Nanobody mutations at a phytocyanin surface

The site on this phytocyanin domain-containing protein from Petrosaviidae posed a mixed chemical problem. A nanobody had to cover nonpolar leucine, isoleucine and proline side chains while also accommodating threonine hydroxyls, a glutamate and exposed backbone.

Target sequence: MAKTLTYTISLLLATLLCLLTTSQAHIKIHIVGGSYGWKIPPTTTFYQDWAKNQTFLVGDKLMFLYTSGLQNVVVGSTEDDFATCQQKNVVDILYQGPSIAELTEAGTHYYYCSVGLHCEGGQKLKINVNASA

Starting nanobody sequence: DVQLVESGGGVVQPGGSLRLSCVASGYTSGIIVVGWYRQAPGKEREKVAHITNDGKTFYADSAKGRFTISRDESKNTVYLQMNSLRPEDTAAYYCRAALWFGEADYWGQGTLVTVSS

The two are predicted to dock like this:
Amino acid sequence: MAKTLTYTISLLLATLLCLLTTSQAHIKIHIVGGSYGWKIPPTTTFYQDWAKNQTFLVGDKLMFLYTSGLQNVVVGSTEDDFATCQQKNVVDILYQGPSIAELTEAGTHYYYCSVGLHCEGGQKLKINVNASA
Amino acid sequence: DVQLVESGGGVVQPGGSLRLSCVASGYTSGIIVVGWYRQAPGKEREKVAHITNDGKTFYADSAKGRFTISRDESKNTVYLQMNSLRPEDTAAYYCRAALWFGEADYWGQGTLVTVSS
């Protein structure tokens, strides 16, 4: 029992330290949409096209620039919710612009605005986050 | 700004068909998506279908296979073709448009659809 607890604590501390050092070594803040910011886009592919020019790593941050009340950021969890602009399986909703989302895990991440028809008009972002170095 | 005017609603028997029209005027070149919504008595307004300016379409499960959304760019008009109508399709139908330049969504005033024998 004492060895198991010691191993568990040591593993947790090592994992935490690794996350902290990885975050500081490779932190990049991505301004979603660049100077356009986060709003109804001029084309339905605008945010996906923006994302193609980026590399996203664990520890990076997304910054969504918008006026509070006009947009939001739904943090989704499923491809189906993202594709259909639904909120059946929401992780979080950010209401205060500017918003920051930290990329804490590798894999596919989903973000969209649920105000009006904004998501349907292309105010949505799917990214693939790579493990840090 | 845009203005949206719906038409084509009416009374129809179950199994019948109707075609709704949403005519846009104003700054229509800024429209990126048009959606059809409906509100049955005592229920919340729900999206039925939408079409983007590049022609991609989406349908709610209740509409899939029976309704078709389409766009005629030359007339600034979006259609909802409703086939195999059921009593549960009885509602006020509204179009809604989002414009990239204005940041706001716009609603039409609605058109009534009644499906009864």

All structures and binding outcomes described here were computed, not measured. Residues are numbered sequentially along each chain, not by an antibody convention. Each design was made from the template, meaning the best design up to that point, and every mutated residue belonged to the binder.

The first design carried W100->L in CDR3, where tryptophan rested against target Y36 and P42. With this mutation present, the predicted hold on the target stayed about the same, and the template was kept. Leucine only grazed target Y36, I40, P41 and P42. New contacts elsewhere, including a hydrogen bond from binder N53 to the target P42 backbone, may have compensated.

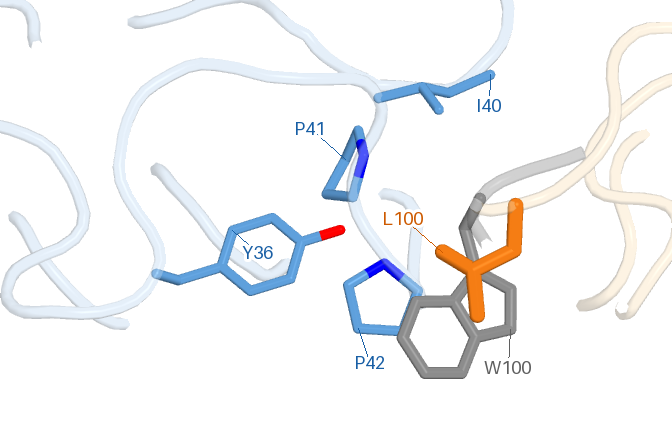
W100->L near target Y36, I40, P41 and P42, with the old side chain gray, the new one orange and target residues blue. Dashes in these pictures mark polar contacts in a single prediction; the text goes by what most predictions agree on, which may be fewer bonds.

F101->G removed a CDR3 ring that had no lasting contact with the target. Predicted affinity improved, and this design became the template. The glycine backbone formed hydrogen bonds with target Y36 and the backbone of target I40, probably because its flexibility let the loop turn toward them.

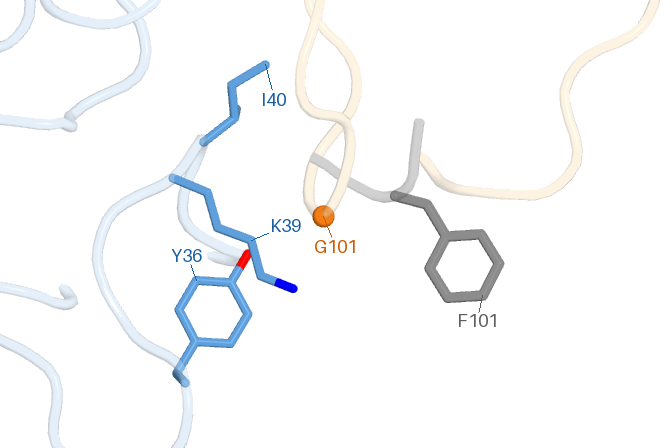
F101->G near target Y36, K39 and I40.

A97->Y enlarged a CDR3 alanine that brushed target L117. Modelled engagement was impaired. Tyrosine found no stable partner, while binder I32 lost its packing on target P41 and binder A98 on target I40, suggesting that the ring displaced its neighbours.

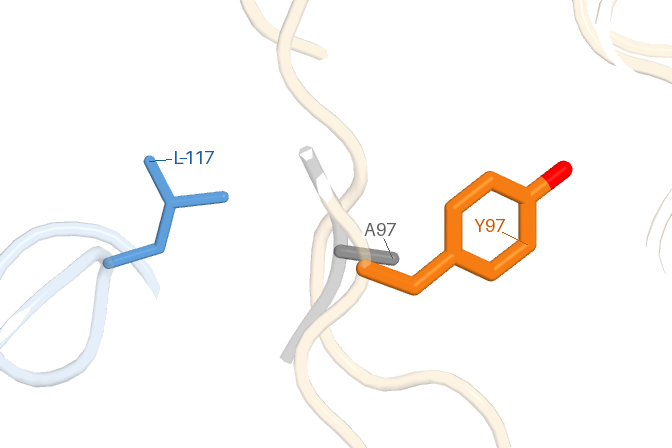
A97->Y near target L117.

E103->Y replaced a CDR3 glutamate that lay against target L70 and hydrogen-bonded through its backbone to target Q71. The mutation was roughly neutral for predicted binding and was not retained. Tyrosine kept both contacts and reached target K39, a gain perhaps offset by lost packing at binder I32 and V33.

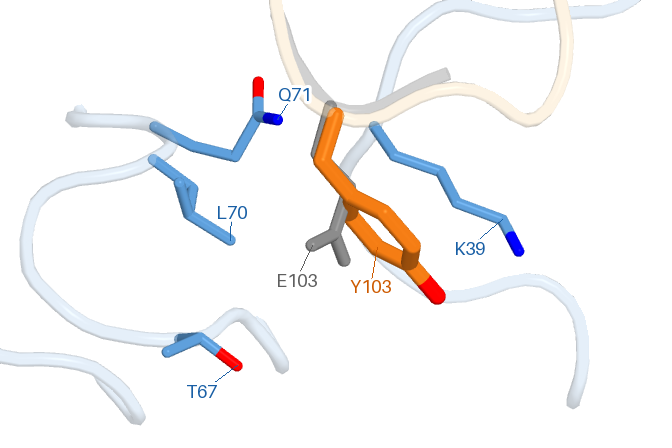
E103->Y near target K39, T67, L70 and Q71.

A97->D put a charge in place of the alanine that skimmed target L117. Computed affinity went down. Aspartate made no persistent contact, and binder I32 and V33 lost some packing. As tyrosine had also fared poorly, the position seemed to suit a small, uncharged residue.

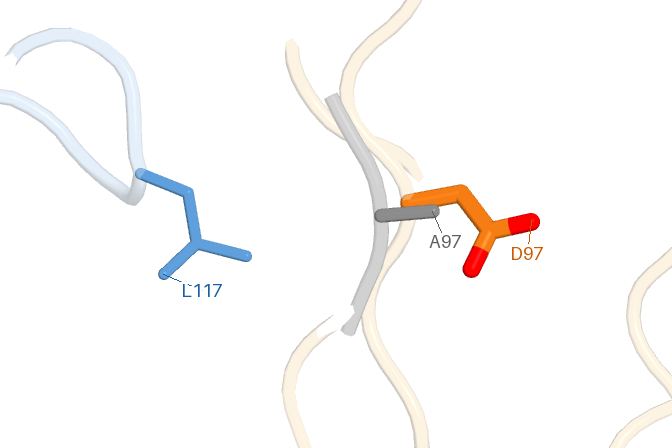
A97->D near target L117.

A98->G removed a CDR3 methyl group that pressed on target I40. Predicted binding was stronger, and the mutation joined the template. Glycine hardly reached target I40, but binder I32 now packed there, giving up target P41, T43 and T44. The vacated space may have allowed the two isoleucines a better hydrophobic fit.

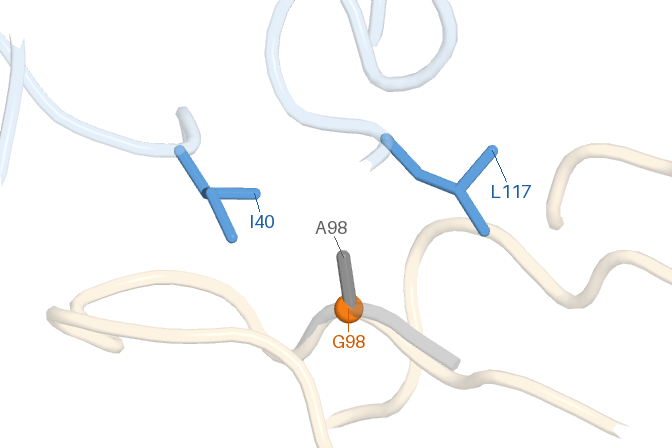
A98->G near target I40 and L117.

G30->S altered a CDR1 glycine with no regular target contact. With serine present, the modelled hold loosened. Serine also stayed off the target, yet binder E103 lost its hydrogen bond to target Q71. An indirect effect on loop shape was possible, but local contacts offered no explanation.

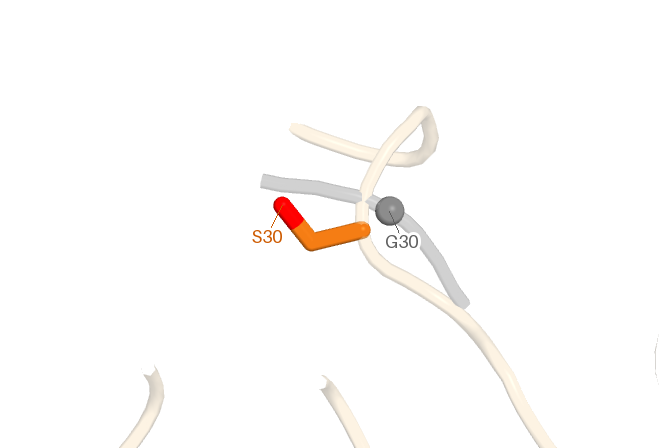
G30->S, with no target residue close enough to be drawn.

G35->P replaced a glycine at the end of CDR1 that lightly touched target L117. Predicted affinity was sharply reduced. Proline packed against that leucine, but binder Y37 no longer did, binder R96 left target G116, and binder G101 lost its bond to target Y36. The rigid ring probably distorted the backbone or crowded this patch.

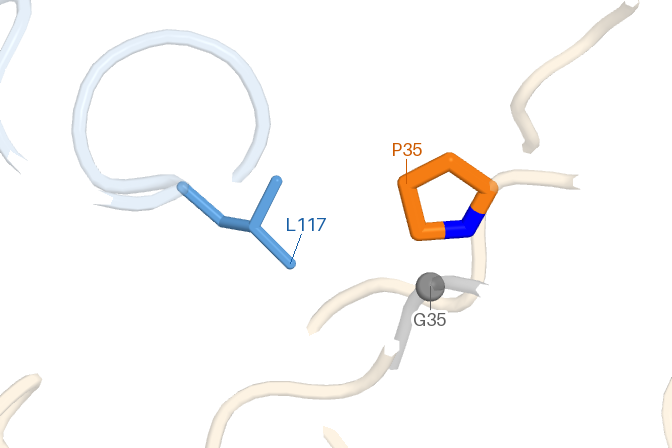
G35->P near target L117.

L99->Y changed a CDR3 leucine in marginal contact with target I40. Engagement was predicted to suffer. Tyrosine's contact was equally marginal, and the bond from binder E103 to target Q71 disappeared, perhaps because the larger ring shifted the loop.

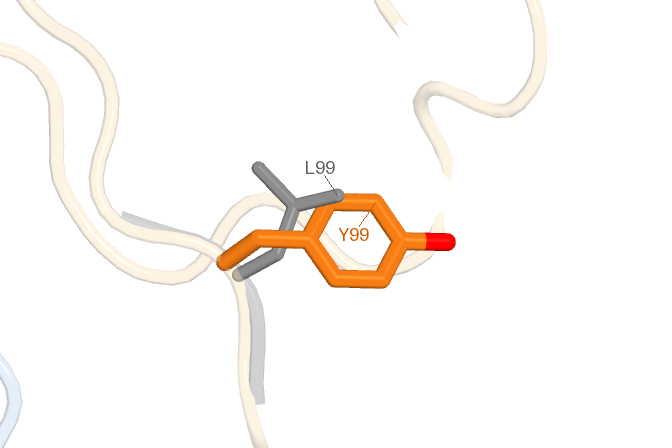
L99->Y, with no target residue close enough to be drawn.

G101->F restored phenylalanine where the glycine backbone bonded to target Y36 and I40. The mutation was unfavorable for computed binding. Both bonds vanished, and a new one from the binder W100 backbone to target Y36 apparently could not replace them, supporting a conformational role for glycine.

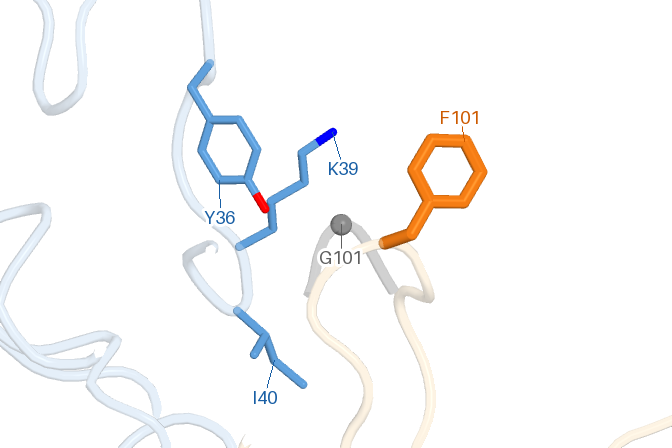
G101->F near target Y36, K39 and I40.

W100->Y exchanged the tryptophan lying on target Y36 and P42 for a smaller aromatic residue. Predicted affinity fell. Tyrosine retained only the proline contact. Since leucine had been tolerated with little packing, albeit in an earlier template, lost contact alone was an uncertain explanation.

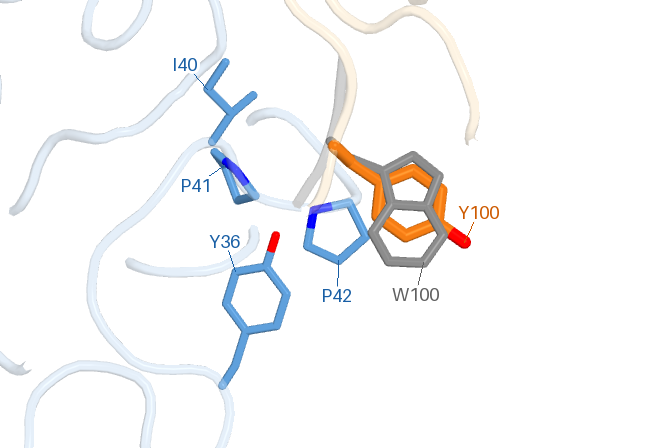
W100->Y near target Y36, I40, P41 and P42.

D54->H replaced the CDR2 aspartate that hydrogen-bonded to target T44. Modelled binding was much weaker. Histidine leaned on the threonine without bonding to it, suggesting that this position needed a well-placed acceptor such as the short carboxylate.

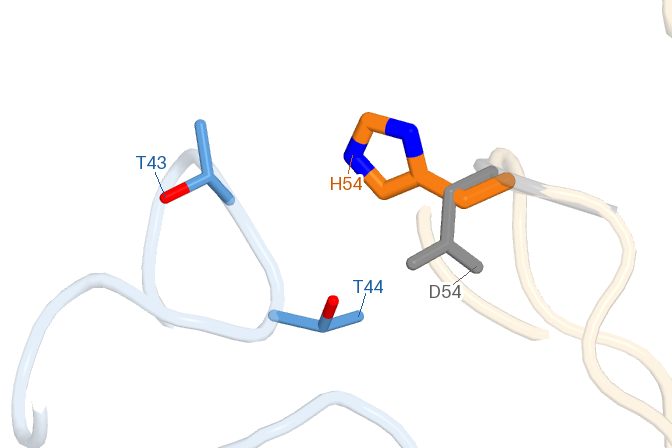
D54->H near target T43 and T44.

One design combined N53->R and F58->G in CDR2 with W100->I in CDR3. The asparagine had grazed target P42 and T44, the phenylalanine had no consistent contact, and the tryptophan covered target Y36 and P42. With all three present, the predicted hold tightened, and this design became the template. Arginine only brushed target P42, glycine made no lasting contact, and isoleucine packed on target P42. Binder I32 regained target T43 and T44, and binder D54 added packing on the latter. Closer seating on these threonines may have helped, but no single mutation could be credited.

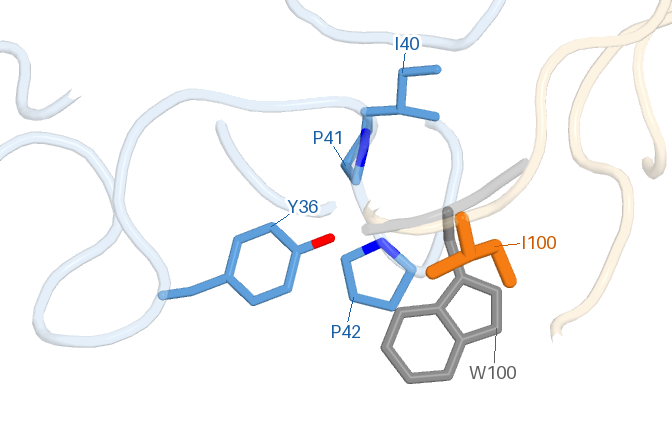
W100->I near target Y36, I40, P41 and P42.

Another design combined V33->S in CDR1 with G98->A and G102->R in CDR3. The valine had sat against target L117, E120 and G121, while both glycines skimmed target I40 and the second also target Q71. Predicted affinity was greatly reduced. Serine traded that packing for a hydrogen bond to the target L117 backbone, alanine contacted target I40 and L117, and arginine scarcely reached target I40. Binder G101 also lost its bond to that isoleucine. Losing valine's nonpolar surface was a plausible cause, although the effects could not be separated.

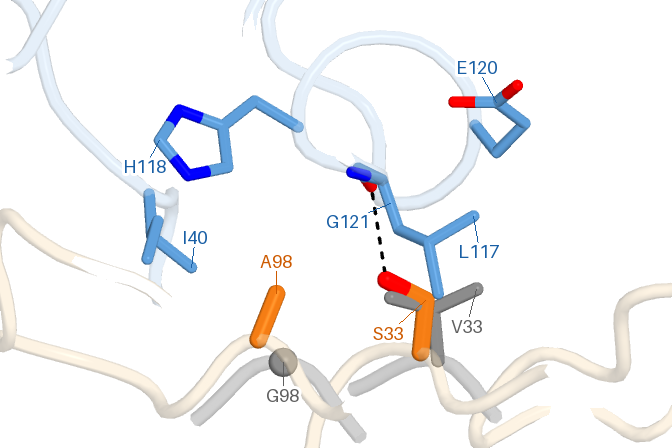
V33->S and G98->A near target I40, L117, H118, E120 and G121.

G102->L added bulk at the CDR3 glycine that lightly met target I40 and Q71. Computed engagement was impaired. Leucine only grazed target I40, so it may have cost the loop flexibility without supplying useful packing.

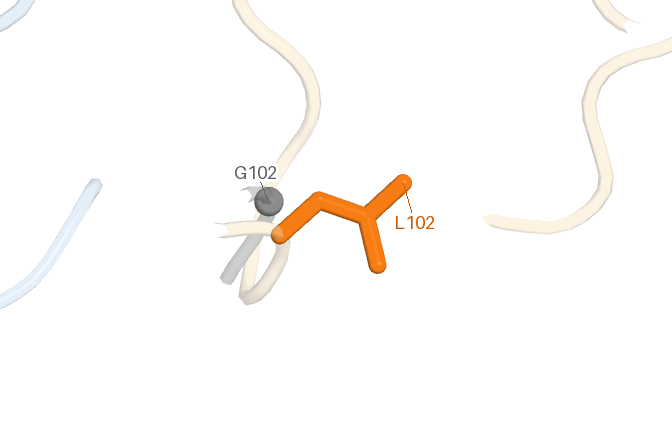
G102->L, with no target residue close enough to be drawn.

The best design overall carried N53->R, F58->G, A98->G, W100->I and F101->G. It was predicted to bind far better than the starting nanobody, and its interface was modelled with confidence.

Final sequence: DVQLVESGGGVVQPGGSLRLSCVASGYTSGIIVVGWYRQAPGKEREKVAHITRDGKTGYADSAKGRFTISRDESKNTVYLQMNSLRPEDTAAYYCRAGLIGGEADYWGQGTLVTVSS

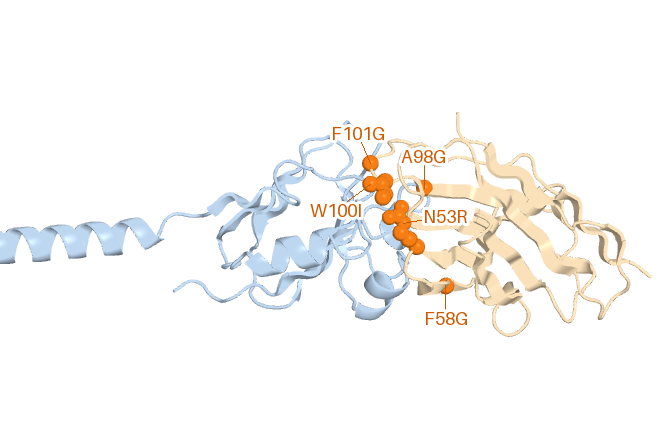
The final complex, with the target pale blue, the binder pale orange and side chains differing from the start as orange spheres.

Taken together, the predictions favored a binder with nonpolar side chains at the centre: I32 against target I40, T43, T44 and G121, and V33 with the Y37 ring against target L117. Binder I100 covered target P42. Among the polar contacts, the bond from binder D54 to target T44 had direct support from a single mutation. The salt bridge from binder K47 to target E120 and the bonds from binder D105 to target L117 and H118 were present, but those residues were never varied.

In CDR3, the predictions favored glycine at binder positions 98, 101 and 102, with the backbone at 101 bonding to target Y36 and I40. They disfavored tyrosine or aspartate at binder position 97, tyrosine at 99 or 100, serine at 30 and, most strongly among single mutations, proline at 35 and histidine at 54.